# Designing an antibody Fv against Pcc1

The target was the archaeal transcription factor Pcc1.

Target sequence: MGLSSEKEKLGIEFTFKLSLPSKRHAEIVYKAIKPETLTPPSYRSRASISMENTTITLKITATDFTSLRAAVNSFLKLLKVSKELIDNLKR

Starting Fv, with each chain numbered sequentially: VH: EVQLVESGGGLVQPGGSLRLSCAASGFTYTRNLDHWVRQAPGKGLEWLGEIDLYNGNTDYADSVKGRFTISADTSKNTAYLQMNSLRAEDTAVYYCARPRYGEIWAGFSYWGQGTLVTVSS VL: DIQMTQSPSSLSASVGDRVTITCRASQDIFSFLAWYQQKPGKAPKLLIYSASSLQSGVPSRFSGSGSGTDFTLTISSLQPEDFATYYCQQVLDLPLTFGQGTKVEIK

The two are predicted to dock like this:
């Protein structure tokens, strides 16, 4: 078992946490993003999302930093859109 | 101990070319990013581009796209900035910089000392 | 592109003063912001990453705060070695961009 093989299997991981004003807001964001975690942007990245109370946790793994940045940026774009929709509902 | 050392700066005429080197030690080169940043005399910092040392993918600022090329030779632990079609406004100190391994959103923890490029007749 | 605007461009202060420098992003960058210190003739030095996390070896008088678009670097009690130029940088999206810098001078 080689070091290169083990590192590639484990990948590079990024964790992002976002706290929202309420459980309702967290559920809306979670449901908007969850489907996208099932179809990652490339074969070199994987994503998962979880929710605890008002906090969303997004975990992304990738084989290299370019792929990691691309995947993270894609999900952060979705987060921005989701937050904007929630803010508009407050009206 | 992690260290970055730039070299290759000097005086060059407008329209000329120059290749800068960034020698690295104390890094693992299998997965990291190398960035280039410049600073014109008396001015602020400008990001120029990056290379993913694992797969060779690059990205560039618009100001240098098409004229500058970033590359790496992992066997020599060295990244390069090839600068072509140089202009007076390219006169600056050029730095290479890197984040800590795995912390690409934590800014640049490692910087070289910089190398001066002067573009003048 | 994400533009970063620092304020003020320069300031004069005395040893012991509390110094505050601000940085505004043109769009939401969450907490993907770094602060650097640069002394004349030297490379920049990372002070703060992730908006508020102190880099190893940086004195505790330095602190960062903010998220979204508005960020602050604070030096709680200015020391002689803190006279330098300070830069913010967004590290969220390419091209990575720096603020214009804030020069802190001794009064």
């Amino acid at each position: 078992m080689g070091l290169s093989s083990e590192k590639e299997k484990l990948g590079i991981e990024f964790t992002f946490k976002l706290s929202l004003p309420s459980k309702r807001h967290a559920e809306i964001v979670y449901k908007a993003i969850k489907p996208e975690t099932l179809t990652p942007p490339s074969y070199r990245s994987r994503a998962s999302i979880s929710m605890e109370n008002t906090t969303i946790t997004l975990k992304i793994t990738a084989t290299d930093f370019t792929s990691l940045r691309a995947a993270v940026n894609s999900f952060l774009k979705l987060l921005k859109v989701s937050k904007e929709l929630i803010d508009n509902l407050k009206r | 101990e992690v260290q970055l050392v730039e070299s290759g700066g000097g005086l060059v005429q407008p329209g000329g070319s120059l290749r800068l080197s960034c020698a690295a030690s104390g890094f693992t080169y299998t997965r990291n990013l190398d960035h280039w940043v410049r600073q014109a005399p008396g001015k602020g910092l400008e990001w120029l581009g990056e290379i993913d040392l694992y797969n060779g993918n690059t990205d560039y600022a618009d100001s240098v796209k098409g004229r500058f090329t970033i590359s790496a030779d992992t066997s020599k632990n060295t990244a390069y900035l090839q600068m072509n079609s140089l202009r007076a406004e390219d006169t600056a100190v050029y730095y290479c910089a890197r984040p800590r391994y795995g912390e690409i959103w934590a800014g640049f923890s490692y910087w070289g000392q910089g190398t001066l490029v002067t573009v003048s007749s | 592109d994400i533009q970063m605007t620092q304020s003020p461009s320069s300031l004069s202060a005395s040893v012991g003063d509390r110094v505050t420098i601000t940085c505004r992003a043109s769009q939401d960058i969450f907490s993907f912001l770094a602060w650097y210190q640069q002394k004349p003739g030297k490379a920049p030095k990372l002070l703060i990453y992730s908006a508020s996390s102190l880099q190893s070896g940086v004195p505790s008088r330095f602190s960062g705060s903010g998220s979204g678009t508005d960020f602050t670097l604070t030096i709680s009690s200015l020391q002689p070695e803190d006279f330098a130029t300070y830069y913010c940088q967004q590290v969220l999206d390419l091209p990575l961009t720096f603020g214009q810098g804030t020069k802190v001078e001794i009064k």

All structures and binding effects described here were computed, not measured.

## 1. Heavy-chain R31D + L33M

All told, the R31D + L33M variant was predicted to bind more weakly than the starting baseline. Heavy-chain Arg31 had rested against target Ile12 and hydrogen-bonded to the Thr63 backbone, while heavy-chain Leu33 met target Phe65. The variant had no reliable pose. Aspartate lacks arginine's reach and hydrogen-bond donors, and methionine is more flexible than leucine, so either change could have been responsible.

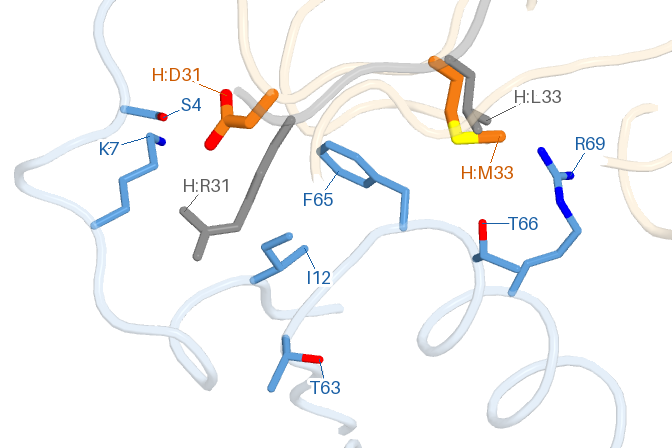
Heavy-chain R31D + L33M near target Ile12, Thr63 and Phe65, with old side chains gray, new ones orange and target residues blue. Throughout, dashed lines are the polar contacts of just the one model drawn; some don't hold up in repeat predictions, and the text doesn't count them.

## 2. Heavy-chain I104V + light-chain F30D

With I104V + F30D installed, the Fv was modelled as a far inferior binder. Heavy-chain Ile104 had touched target Phe65, and light-chain Phe30 had lain against target Phe16, Leu76, Leu79 and Lys80. No dependable pose emerged. Putting a charge on that largely hydrophobic patch was probably costly, although the shorter valine may have contributed.

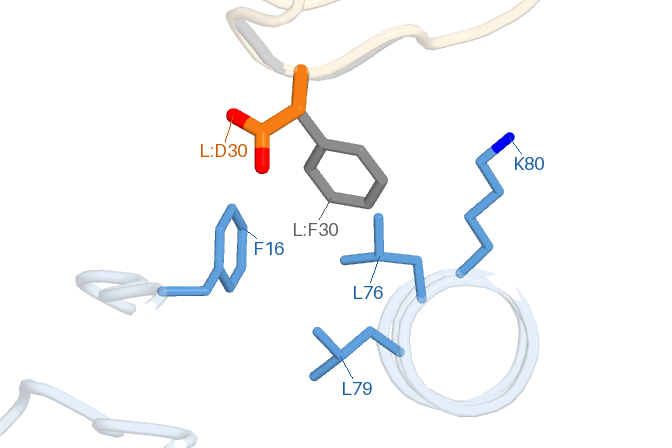
Light-chain F30D, laid onto the baseline pose, with target Phe16, Leu76, Leu79 and Lys80.

## 3. Light-chain F32A

The F32A variant showed poorer predicted binding. Light-chain Phe32 had nestled against target Phe14, Phe16 and Leu76. Alanine removed the ring, presumably leaving a gap, and the variant could not be placed with confidence.

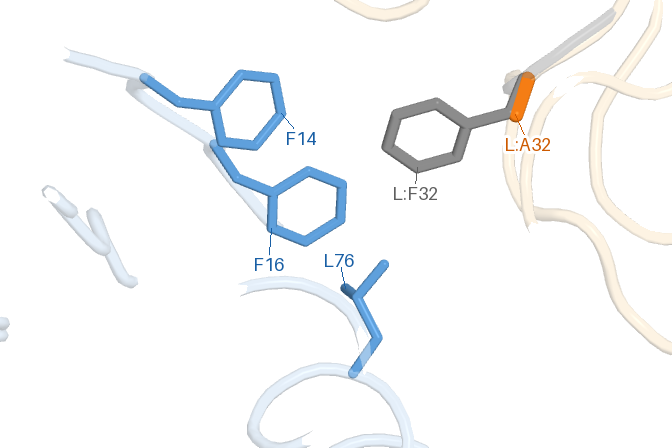
Light-chain F32A, laid onto the baseline pose, with target Phe14, Phe16 and Leu76.

## 4. Light-chain F32L

The F32L variant was also expected to bind more weakly, and its pose was uncertain. Leucine kept a sizeable hydrophobic side chain at this position, so greasiness alone seemed insufficient. Target Phe14, Phe16 and Leu76 apparently suited the size or flat face of an aromatic ring.

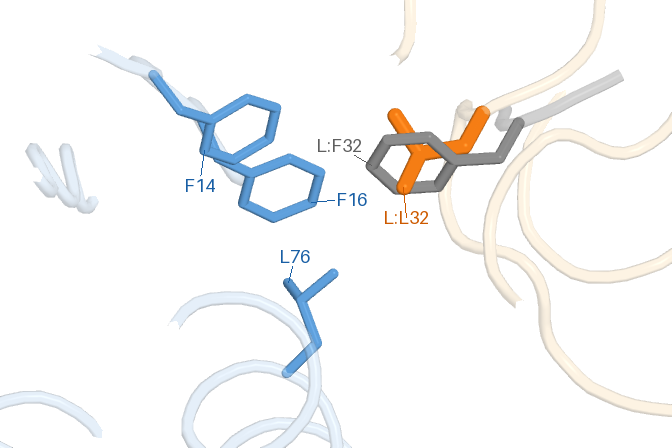
Light-chain F32L with target Phe14, Phe16 and Leu76.

## 5. Heavy-chain D52L

With D52L installed, the Fv proved far inferior in the predictions. Heavy-chain Asp52 had sat near the like charge of target Asp64, but had also hydrogen-bonded to the backbone and side chain of target Thr66. Leucine, which gave no settled pose, removed both the repulsion and the polar group. Losing that group probably outweighed any electrostatic relief.

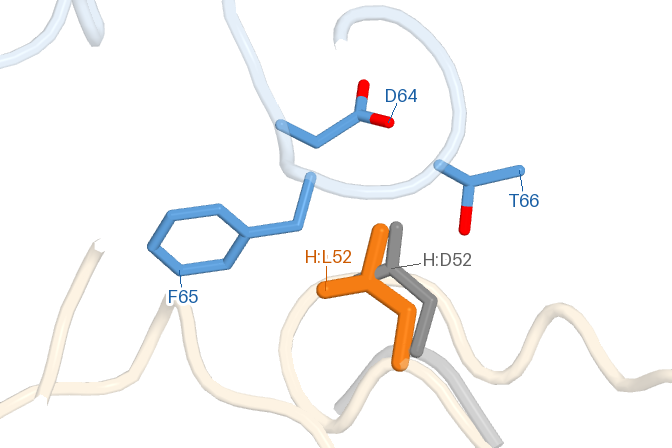
Heavy-chain D52L, laid onto the baseline pose, with target Asp64, Phe65 and Thr66.

## 6. Heavy-chain D52H + Y54H

The D52H + Y54H variant showed much poorer computed binding. Heavy-chain Tyr54 had leaned on target Asp64, beside the hydrogen bonds made by heavy-chain Asp52. No trustworthy pose was found. Histidine can hydrogen-bond, but its ring may have fitted badly where a small carboxylate had been. The effect of losing the tyrosine could not be separated.

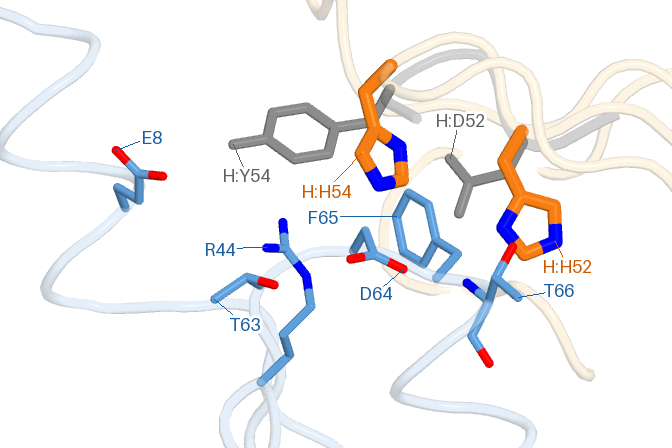
Heavy-chain D52H + Y54H, laid onto the baseline pose, near target Asp64, Phe65 and Thr66.

## 7. Heavy-chain R31W + light-chain F30Q

Overall, the R31W + F30Q variant was predicted to bind far more weakly, and its placement was unresolved. Tryptophan may have been unable to reproduce the hydrogen bond from heavy-chain Arg31 to target Thr63. Glutamine, meanwhile, offered a polar amide to the patch around target Phe16 and Leu76. Either mismatch was plausible.

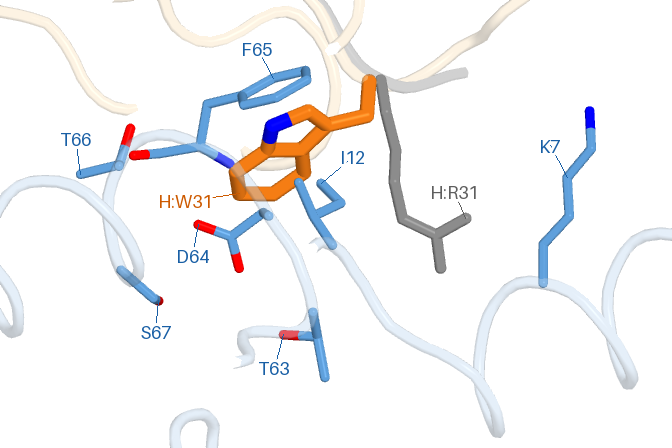
Heavy-chain R31W, laid onto the baseline pose, near target Ile12, Thr63 and Phe65.

## 8. Heavy-chain E50Y + light-chain V91R

With E50Y + V91R installed, the modelled binder was far inferior. Heavy-chain Glu50 had formed a salt bridge with target Arg69, which light-chain Val91 only grazed. The pair removed a negative partner and added a positive neighbour, probably making the site inhospitable to that arginine. No convincing pose remained.

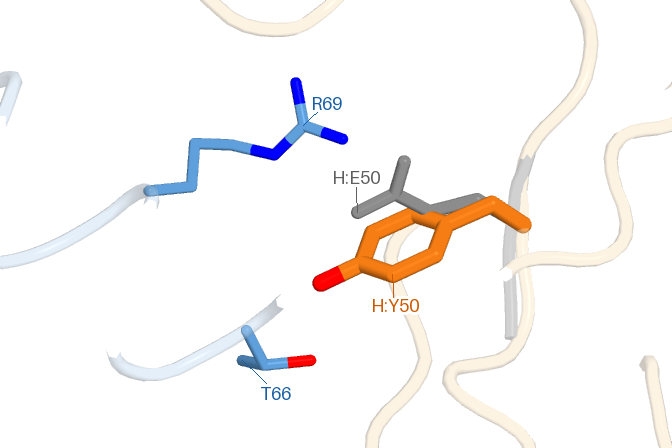
Heavy-chain E50Y, laid onto the baseline pose, with target Thr66 and Arg69.

## 9. Heavy-chain Y101A

The Y101A variant showed better predicted binding and became the baseline. Heavy-chain Tyr101 had pressed on target Phe65, whereas alanine made no lasting contact. Heavy-chain Asp52 also lost its hydrogen bonds to target Thr66, along with its unfavourable closeness to Asp64. The contacts did not clearly explain the gain; removing the bulky ring may have let the Fv settle differently.

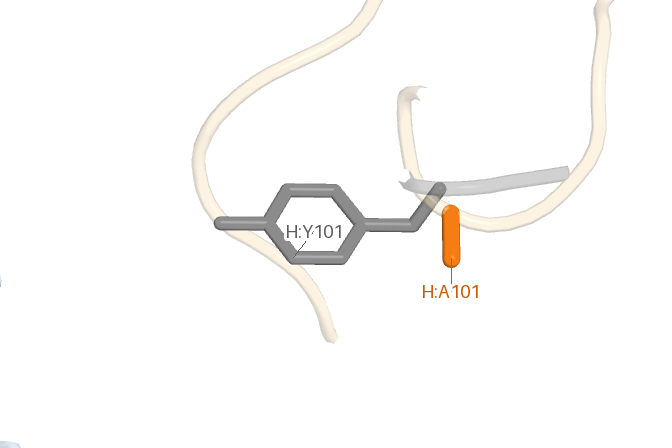
Heavy-chain Y101A, with the old binder laid onto the new pose and no target residue close enough to draw.

## 10. Heavy-chain R31Q

All told, the R31Q variant was computed to bind much more weakly than the new baseline. There, heavy-chain Arg31 touched target Phe65 as well as Ile12, and still bonded to the Thr63 backbone. Glutamine gave no reliable pose. Because this change came alone, it suggested that arginine's length or charged tip mattered here.

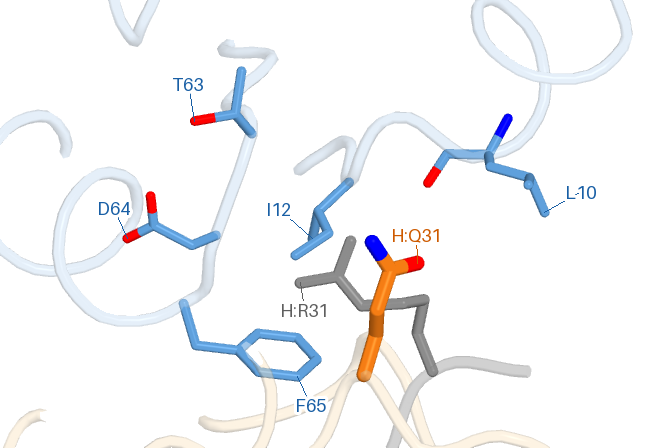
Heavy-chain R31Q near target Ile12, Thr63 and Phe65.

## 11. Heavy-chain I104T + light-chain F30D

With I104T + F30D installed, the Fv was expected to be a far inferior binder, and its pose was again undetermined. Heavy-chain Ile104 had met target Phe65 and Arg69, and light-chain Phe30 had covered the patch around target Leu76. Both replacements were smaller and more polar, so both could have sacrificed hydrophobic packing.

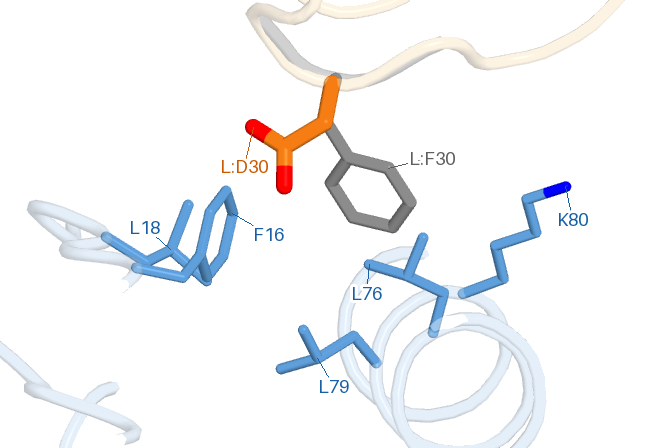
Light-chain F30D, laid onto the baseline pose, near target Phe16, Leu76, Leu79 and Lys80.

## 12. Light-chain D28E

The D28E variant showed essentially unchanged predicted binding and was not kept. Like light-chain Asp28, glutamate lay against target Lys80 and formed a salt bridge with Lys83, although the hydrogen bond from its own backbone to Lys80 disappeared. The position appeared to tolerate the extra length.

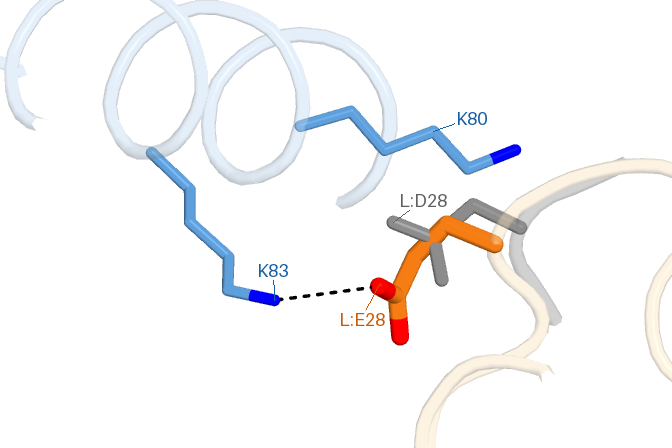
Light-chain D28E with target Lys80 and Lys83.

## 13. Heavy-chain N55Y

The N55Y variant was predicted to bind far more weakly. Heavy-chain Asn55 only brushed target Asp64 in the baseline, so lost contacts hardly explained the result. Tyrosine, which yielded no clear pose, may have crowded the site or disturbed the CDR-H2 loop.

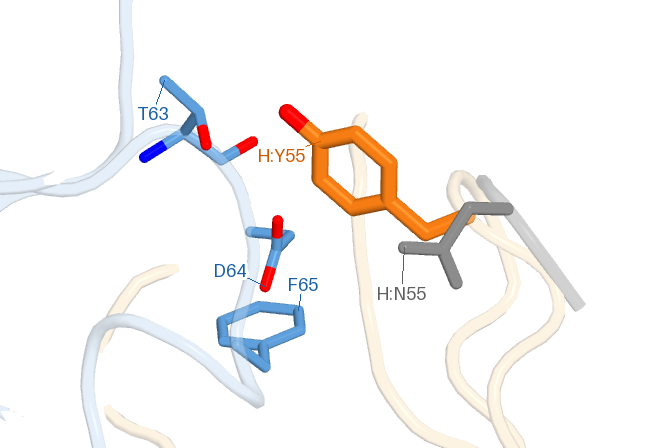
Heavy-chain N55Y, laid onto the baseline pose, with target Thr63, Asp64 and Phe65.

## 14. Heavy-chain E50Y + light-chain L94K

With E50Y + L94K installed, the Fv was modelled as far inferior and lacked a credible pose. Heavy-chain Glu50 had paired with target Arg69, and light-chain Leu94 had flanked it. As in variant 8, losing the acid while adding a nearby positive charge probably worked against that arginine, though neither change was tested alone.

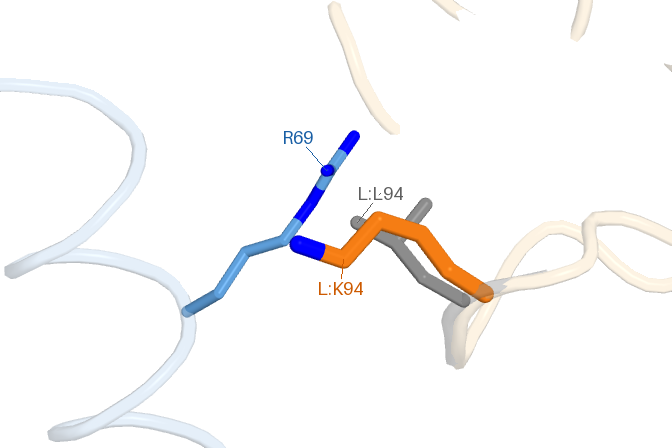
Light-chain L94K, laid onto the baseline pose, with target Arg69.

## 15. Heavy-chain N57Y + light-chain Q27Y

The N57Y + Q27Y variant showed poorer computed binding. Heavy-chain Tyr57 touched target Thr66 but lost the hydrogen bond that asparagine had made. Light-chain Tyr27 rested on target Lys80, which glutamine had scarcely reached. Heavy-chain Asp52 gained a hydrogen bond to the target Phe65 backbone but again approached Asp64. The new contacts apparently failed to repay the lost bond and renewed repulsion.

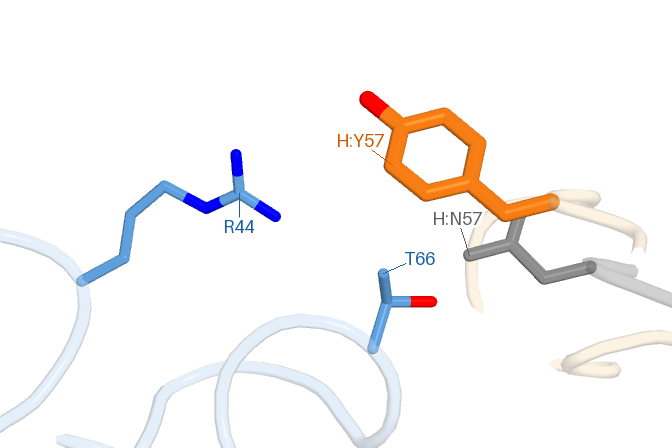
Heavy-chain N57Y with target Arg44 and Thr66.

## 16. Light-chain D28Y + F30W

All told, the D28Y + F30W variant was predicted to bind more strongly, and it became the baseline. Light-chain Trp30 kept phenylalanine's contacts with target Phe16, Leu76, Leu79 and Lys80 and also reached Leu18. Light-chain Tyr28 stayed against target Lys80 but gave up the backbone hydrogen bond and the salt bridge to Lys83. Broader hydrophobic coverage probably outweighed those losses, although credit belonged to the pair.

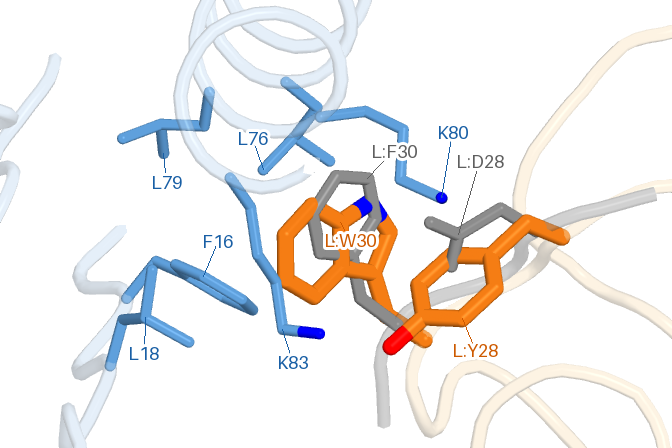
Light-chain D28Y + F30W with target Phe16, Leu18, Leu76, Leu79, Lys80 and Lys83.

## 17. Heavy-chain W105F + A106Q

With W105F + A106Q installed, the Fv was predicted to be a superior binder, and both changes were kept. Heavy-chain Phe105 met the same target residues as tryptophan had: Phe14, Leu68, Arg69 and Val72. Neither alanine nor glutamine at heavy-chain 106 engaged the target steadily. Light-chain Leu92 gained packing and a hydrogen bond from its backbone to target Asn73, while light-chain Asp93 exchanged its hydrogen bond to Asn73 for packing. The pair may have subtly reseated the Fv.

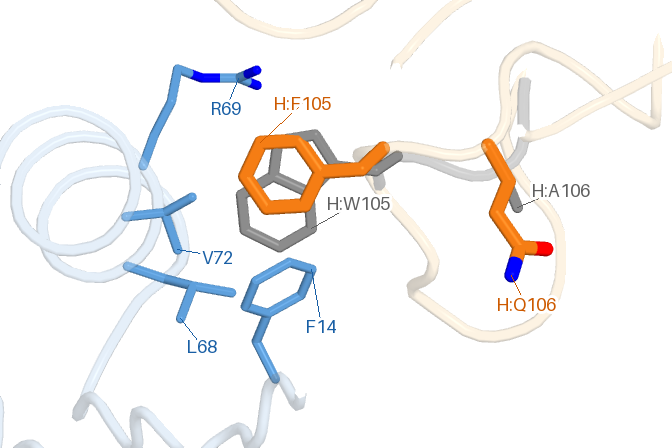
Heavy-chain W105F + A106Q near target Phe14, Leu68, Arg69 and Val72.

## What the target wanted

The best design combined heavy-chain Y101A + W105F + A106Q with light-chain D28Y + F30W. It had a confidently modelled interface and far better predicted binding than the starting Fv.

Final sequence: VH: EVQLVESGGGLVQPGGSLRLSCAASGFTYTRNLDHWVRQAPGKGLEWLGEIDLYNGNTDYADSVKGRFTISADTSKNTAYLQMNSLRAEDTAVYYCARPRAGEIFQGFSYWGQGTLVTVSS VL: DIQMTQSPSSLSASVGDRVTITCRASQYIWSFLAWYQQKPGKAPKLLIYSASSLQSGVPSRFSGSGSGTDFTLTISSLQPEDFATYYCQQVLDLPLTFGQGTKVEIK

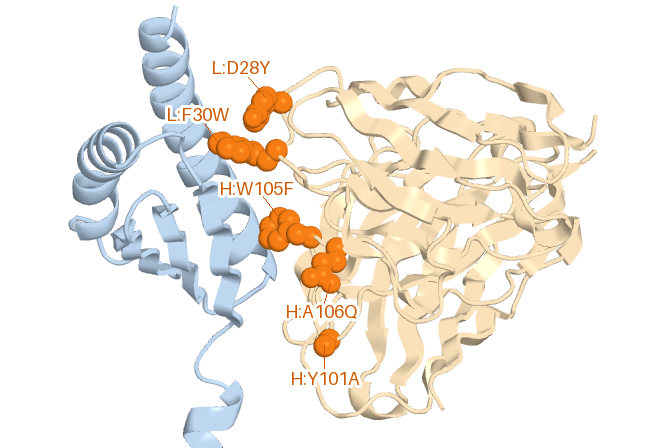
The final complex, with the target pale blue, the binder pale orange and side chains that differ from the start as orange spheres.

The predictions favoured aromatic rings at light-chain 30 and 32 and heavy-chain 105, covering the hydrophobic surface around target Phe14, Phe16, Val72 and Leu76. Heavy-chain Leu33 and Ile104 supplied aliphatic packing on target Phe65, while a small residue was preferred at heavy-chain 101.

The favoured designs also kept specific polar partners: heavy-chain Arg31 for the target Thr63 backbone, Glu50 for target Arg69, Asn57 for target Thr66, and Asp52 beside target Phe65 despite the nearby Asp64.

The predictions argued against a smaller side chain at light-chain 32, leucine at heavy-chain 52 and a bulky ring at heavy-chain 55. On evidence from paired changes only, they also discouraged polar residues at light-chain 30 and trading the acid beside target Arg69 for nearby positive charge.